The target was a methylated-DNA--protein-cysteine methyltransferase from Bacillota.

Target sequence: MNYAFSYSTCAGDVVIVEDGSSVTSIFFGNDIPPDAVYSETPLLKKAFNQVQEYLRGDRREFSLPIKLEGTDFQKAVWDALLSIPYGETKSYSEIASAVGNPRSQRAVGSACSKNPILLVVPCHRVVSSSGATSGYAAGVALKEKLLELEKRISQSFDSSHIV

Starting minibinder sequence: MNARQLAAFLKEPDGRFLMRIVRRFVREYRASGGRISPERVERVRESFEESFRLLYGKFLERNQ

Here is the predicted structure of the unmutated complex.
Amino acid sequence: MNYAFSYSTCAGDVVIVEDGSSVTSIFFGNDIPPDAVYSETPLLKKAFNQVQEYLRGDRREFSLPIKLEGTDFQKAVWDALLSIPYGETKSYSEIASAVGNPRSQRAVGSACSKNPILLVVPCHRVVSSSGATSGYAAGVALKEKLLELEKRISQSFDSSHIV
Amino acid sequence: MNARQLAAFLKEPDGRFLMRIVRRFVREYRASGGRISPERVERVRESFEESFRLLYGKFLERNQ
């Protein structure tokens, strides 16, 4: 039985879905899946609290049970995304090389657009080789805001170590 | 079940969200020309009934 709930955040409304043991989806909007039970479970509340902490700049890593379903290639891409540290980015071609298919940048982009768990699986950290933002499931403007947030927090931490 | 309590629940945020989920699914069903599988319709019905049972139960506890 899947459970879902909707939450308001400073970045917009989000829907979080879980399957009884793991978070399976986070997306922006208010469209509760009709075949999920609309109920705030303890796991959904935990996930939402971590999303809020992340959006405030108080959290760099998520500590949530997740389950990713997809093709072997999609899962390889999403696993590679999970390895991108907070405040860093990778190019589509770097991800393609990391998954063993160095010419697969377009397929990497497609897998990123199908990311079922936004924020936790950090597809917003993948950019073009020029560093320009392109495509994001919740819109390029939000992707830019997430990258600016992560850069600002990372630079603030580095500055505190200089003195 | 008290009809007045039900009407009050449906005005609460949780009740409004449940009705929005139902209305959206009905629009999807109509847009498909009634071609949504009976299995999916049954899953939606089961999920709605459980959602209602849980949320209305909490509403009644809060209003005892």

All the structures and binding effects described here were predicted by computation, and none was measured.

Round 1 tested E50K in the binder's third helix, where Glu50 rested against the target's Val37. What E50K did to predicted binding was weaken it, so the starting design remained the parent sequence. The variant could not be placed reliably on the target, leaving no contacts to interpret. One possibility is that a positive charge was unwelcome here.

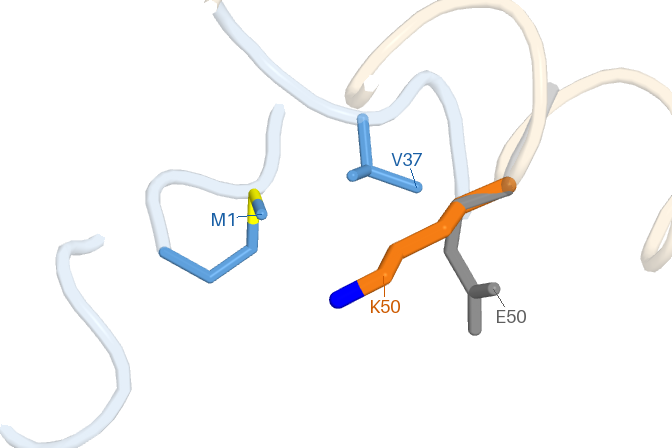
E50K near target Met1 and Val37, with the old side chain in gray, the new one in orange and target residues in blue. Each close-up shows one of several predicted models, with close polar atoms joined by dashes; the text counts only contacts that most of the models share.

Round 2 made S51Y in the same helix. Ser51 lay against the target's Tyr38 and hydrogen-bonded to its backbone. From what the model said, S51Y likely diminished binding severely, and it was dropped. No dependable bound arrangement emerged. A serine that reaches the target's backbone leaves little spare room, so an aromatic ring was probably too bulky.

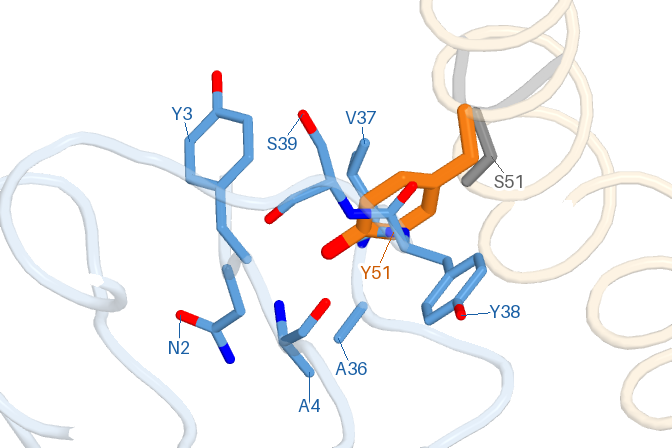
S51Y laid onto the earlier design's pose, with target residues including Ala36, Val37, Tyr38 and Ser39.

Round 3 tried S47P, a helical turn away. Ser47 touched the target's Asp35, Ala36 and Val37 and hydrogen-bonded to the Asp35 backbone. Following S47P, the complex was predicted to be less stable, and the parent sequence stood. Where the variant would sit was uncertain. Proline lacks the amide hydrogen that a helix uses for its own hydrogen bonding, so it may have distorted this stretch of the third helix.

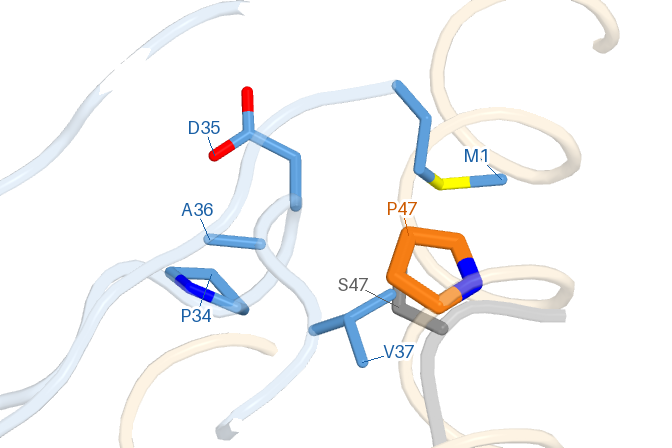
S47P with target Met1, Pro34, Asp35, Ala36 and Val37.

Round 4 introduced L55Q farther along the third helix, where Leu55 leaned on the target's Tyr38. What L55Q did to modelled binding was strengthen it greatly, and the variant became the parent sequence. Gln55 kept the packing and added a hydrogen bond to the Tyr38 backbone, which leucine's hydrocarbon side chain cannot make. The binder's Asp14, in the second helix, also began to touch and hydrogen-bond to Tyr38. The gain plausibly came from holding that tyrosine more precisely from both helices.

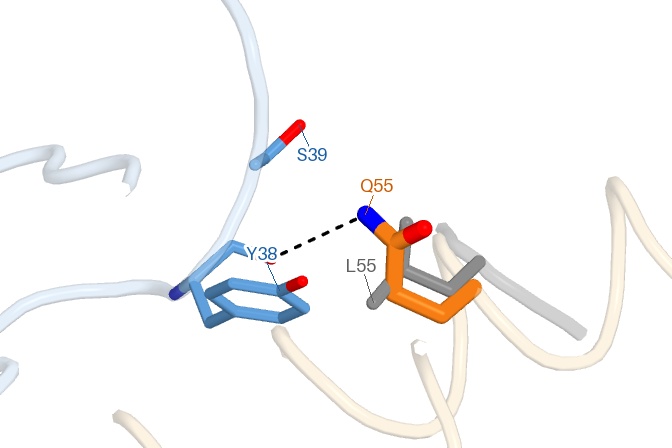
L55Q beside target Tyr38 and Ser39.

Round 5 tested N2D in a loop at the binder's N-terminus, where Asn2 had no consistent contact with the target. According to the model, N2D likely had no effect on binding, and it was not kept. Asp2 found no regular partner either, so the added charge was presumably too remote to matter.

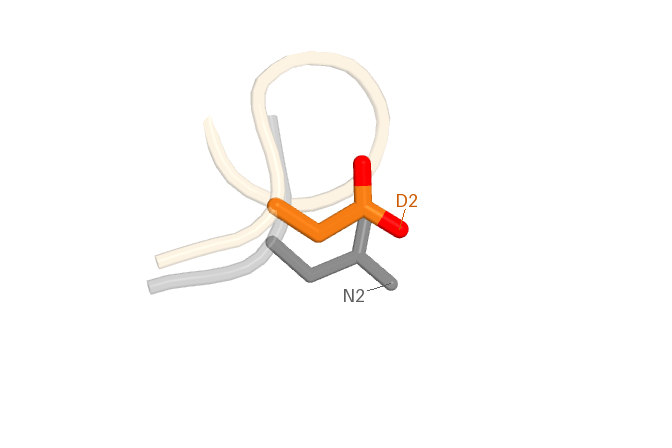
N2D, with no target residue close enough to be drawn.

Round 6 made V44N in the third helix, where Val44 sat against the target's Pro34 and Asp35. Following V44N, the computed complex was far less stable, so valine stayed. The model gave no trustworthy placement for the variant. Asparagine is close to valine in size, but its amide needs hydrogen-bond partners that a proline ring cannot offer, so losing a hydrophobic contact is a reasonable explanation.

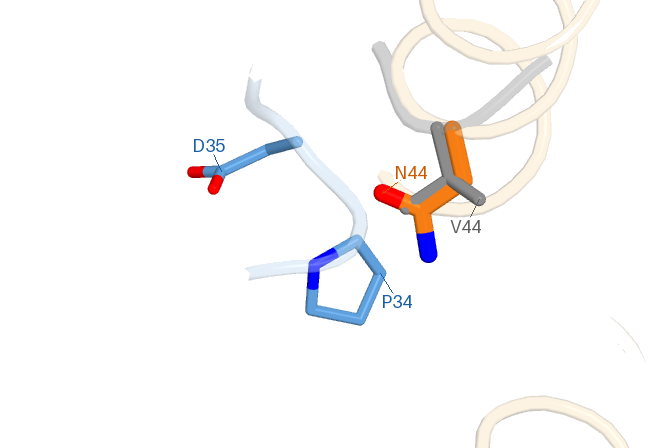
V44N beside target Pro34 and Asp35.

Round 7 tried E50M, again replacing the glutamate next to the target's Val37. What E50M did to predicted binding was leave it about as it was, and Glu50 was retained. Met50 still touched Val37, while the binder's Phe17 lost a contact with the target's Ile32. The negative charge therefore seemed dispensable, which suggests that the earlier setback came from adding lysine more than from removing glutamate.

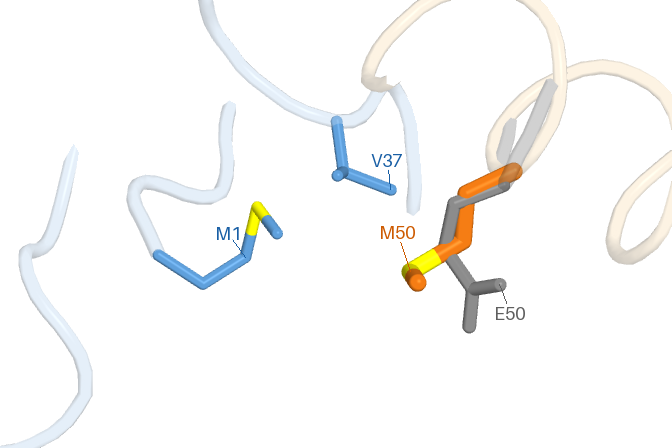
E50M with target Met1 and Val37.

Round 8 tested R24W in the second helix, where Arg24 lay against the target's Asp31. From what the model said, R24W likely made little difference to binding, and the parent sequence was unchanged. Trp24 instead covered the target's Ile32, Pro33 and Pro34. That nonpolar surface suits an indole ring, and the new packing may have roughly offset the loss of arginine beside an acidic residue.

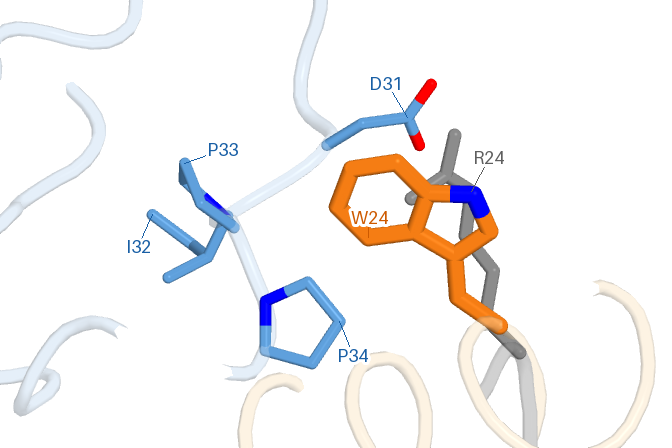
R24W with target Asp31, Ile32, Pro33 and Pro34.

Round 9 made S47A, removing the hydroxyl from the serine that touched target Asp35, Ala36 and Val37 and hydrogen-bonded to the Asp35 backbone. Following S47A, the complex was predicted to be more stable, and the substitution joined L55Q in the parent sequence. Ala47 kept the same neighbors without the hydrogen bond. Alanine favors helices and is cheaper to remove from water than serine, which probably outweighed whatever that bond had contributed.

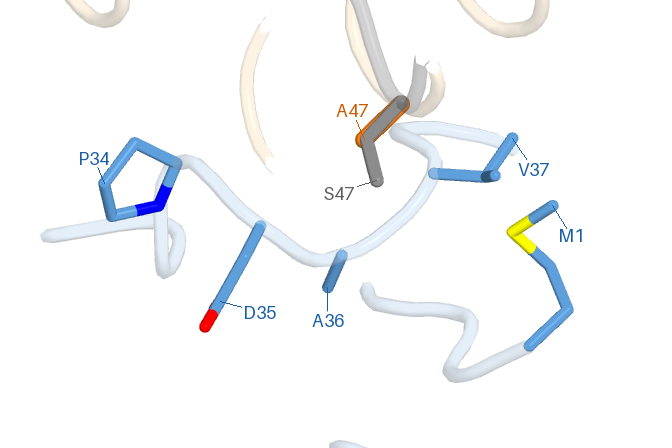
S47A with target Met1, Pro34, Asp35, Ala36 and Val37.

Round 10 introduced L18R in the second helix, where Leu18 was in contact with the target's Tyr38. What L18R did to computed binding was weaken it sharply, and it was discarded. Arg18 made no lasting target contact, and Tyr38 also lost its hydrogen bond with binder Asp14 and its packing with binder Gln55. The leucine seems to have supported the whole arrangement around the tyrosine in a way that a long, charged side chain could not.

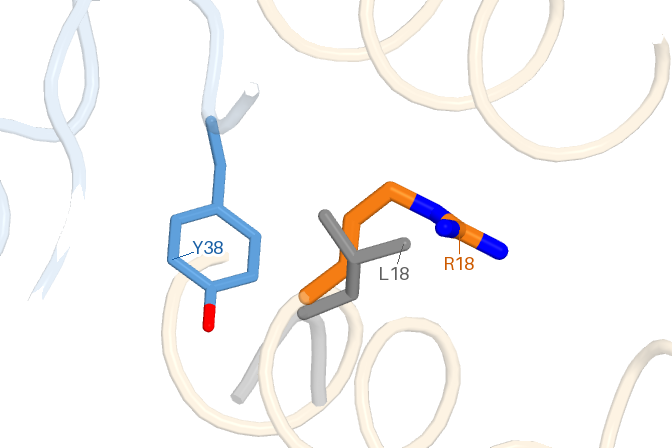
L18R near target Tyr38.

Round 11 tried R40N in the third helix, where Arg40 formed a salt bridge with the target's Asp35. The model indicated that R40N likely left binding much the same, so arginine stayed. Asn40 did not engage the target consistently. The salt bridge was apparently worth little, perhaps because the binder's Arg43 could also pair with Asp35.

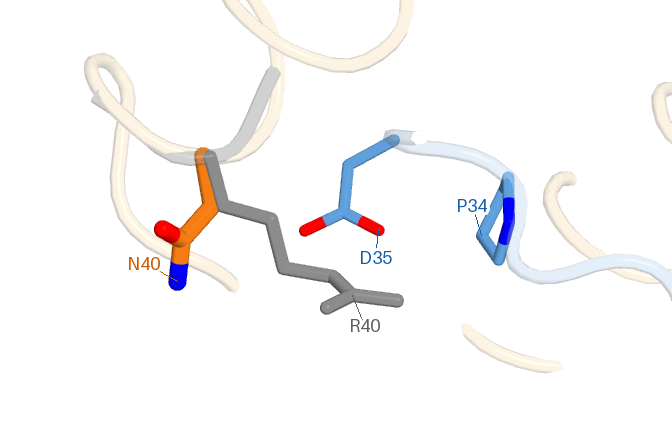
R40N near target Pro34 and Asp35.

Round 12 tested A47E at the alanine nestled against target Asp35, Ala36 and Val37. Following A47E, the modelled complex was much less stable, and Ala47 was kept. The variant's binding geometry was unresolved. Glutamate probably crowded a spot that had accommodated serine and alanine, and it would also have brought a negative charge close to Asp35.

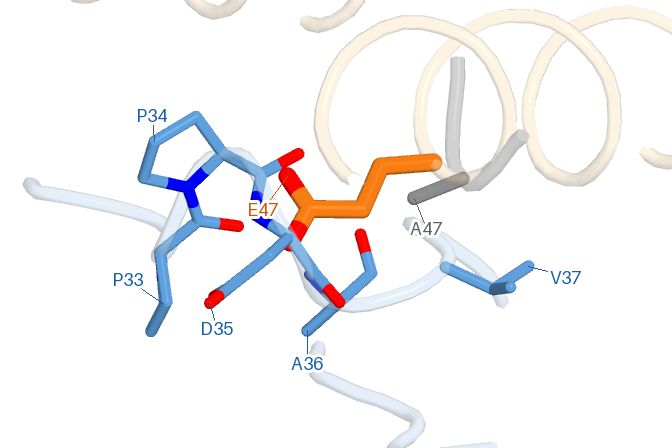
A47E laid onto the earlier design's pose, with target Pro33 through Val37.

Round 13 made S51D at the serine that touched the target's Tyr38 and hydrogen-bonded to its backbone. What S51D did to predicted binding was weaken it drastically, so the parent sequence stood. No reliable contacts could be assigned. Aspartate is much smaller than the tyrosine tried earlier, but pressing a carboxylate against the target would strip away its water, and there may have been nothing here to compensate.

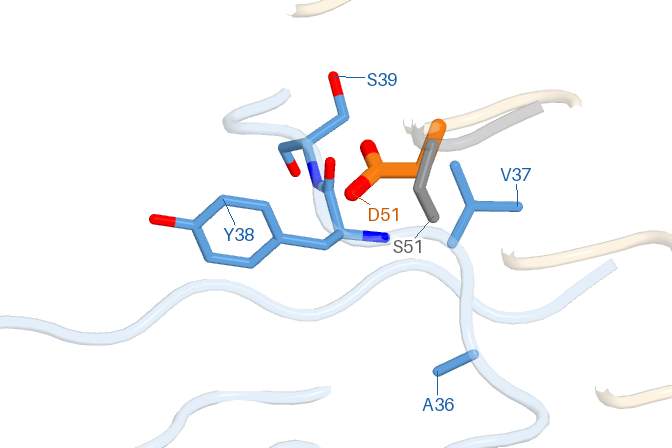
S51D laid onto the earlier design's pose, with target Ala36 through Ser39.

Round 14 introduced R20W in the second helix, where Arg20 then had no persistent target contact. From what the model said, R20W likely diminished binding, and it was not carried forward. Trp20 did reach the target's Asn30, so the contacts do not explain the decline.

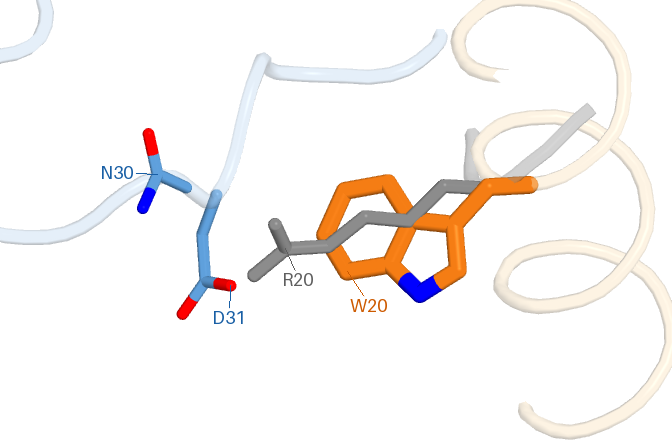
R20W with target Asn30 and Asp31.

Round 15 tried Q55V, replacing the glutamine that lay against the target's Tyr38 and hydrogen-bonded to its backbone. Following Q55V, the complex was expected to be less stable, and Gln55 remained. Val55 preserved the packing but lost the hydrogen bond. Both leucine and valine had now fared worse than glutamine, supporting the idea that the polar contact mattered at this position.

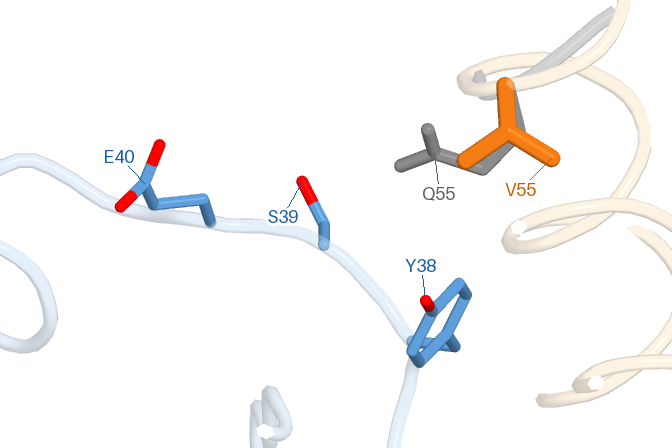
Q55V with target Tyr38, Ser39 and Glu40.

Round 16 tested F17M in the second helix, where Phe17 touched the target's Ser6, Asn30 and Tyr38. What F17M did to modelled binding was strengthen it, and it entered the parent sequence. Met17 stayed on Tyr38 and exchanged the other contacts for the target's Ile32. A flexible methionine may have fitted between those largely nonpolar side chains better than a rigid ring did.

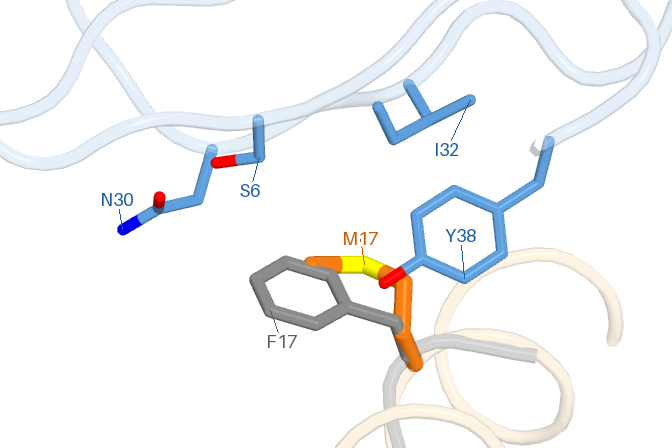
F17M with target Ser6, Asn30, Ile32 and Tyr38.

Round 17 made S51A, with Ser51 still resting on the target's Tyr38 and hydrogen-bonding to its backbone. According to the model, S51A likely had no appreciable effect on binding, so serine was retained. Ala51 gave up the hydrogen bond and touched both Val37 and Tyr38 on the target. Set beside the tyrosine and aspartate results, this suggested that being small and uncharged mattered more here than having a hydroxyl.

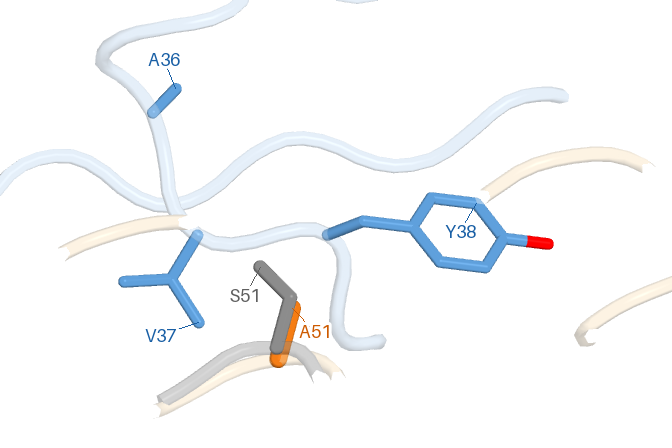
S51A with target Ala36, Val37 and Tyr38.

The best design overall carried F17M+S47A+L55Q. It was predicted to bind far better than the starting design, and its interface was modelled with confidence.

Final sequence: MNARQLAAFLKEPDGRMLMRIVRRFVREYRASGGRISPERVERVREAFEESFRLQYGKFLERNQ

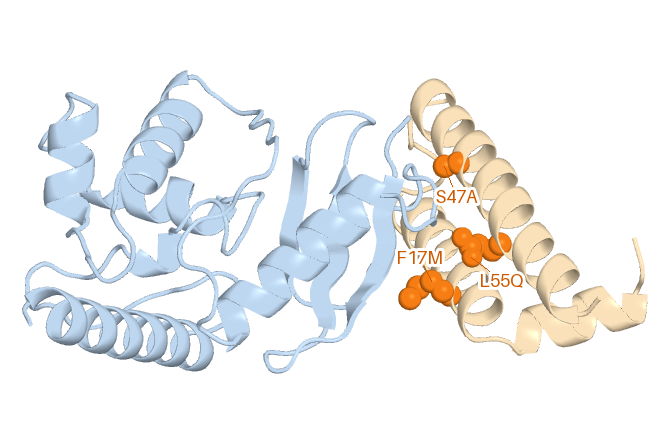
The whole final complex, with the target in pale blue, the binder in pale orange and the side chains of F17M+S47A+L55Q as orange spheres.

The predictions favored a binder whose second and third helices gripped the target loop from Asn30 to Ser39, especially Tyr38. Around that tyrosine, the binder supplied nonpolar packing from Met17, Leu18 and Ile21, and hydrogen bonds from Asp14, Ser51 and Gln55. Methionine was preferred to phenylalanine at position 17, and position 55 did best with a polar side chain that could reach the target's backbone.

Along the rest of the loop, the predictions favored hydrophobic Val44 against the target's Pro34, which binder Ile21 and Phe25 also touched. Binder positions 47 and 51 called for small, uncharged side chains: alanine at 47, and serine or alanine at 51. In the final model, binder Arg20 and Arg24 met target Asp31, while Arg40 and Arg43 paired with target Asp35. Binder positions 24, 40 and 50 each tolerated a neutral replacement, so their charges appeared individually optional.

The things to avoid, according to the predictions, were bulk or negative charge at binder position 51, glutamate or proline at 47, and polar or charged replacements for Leu18 and Val44. Lysine at 50, tryptophan at 20 and leucine or valine at 55 were also disfavored.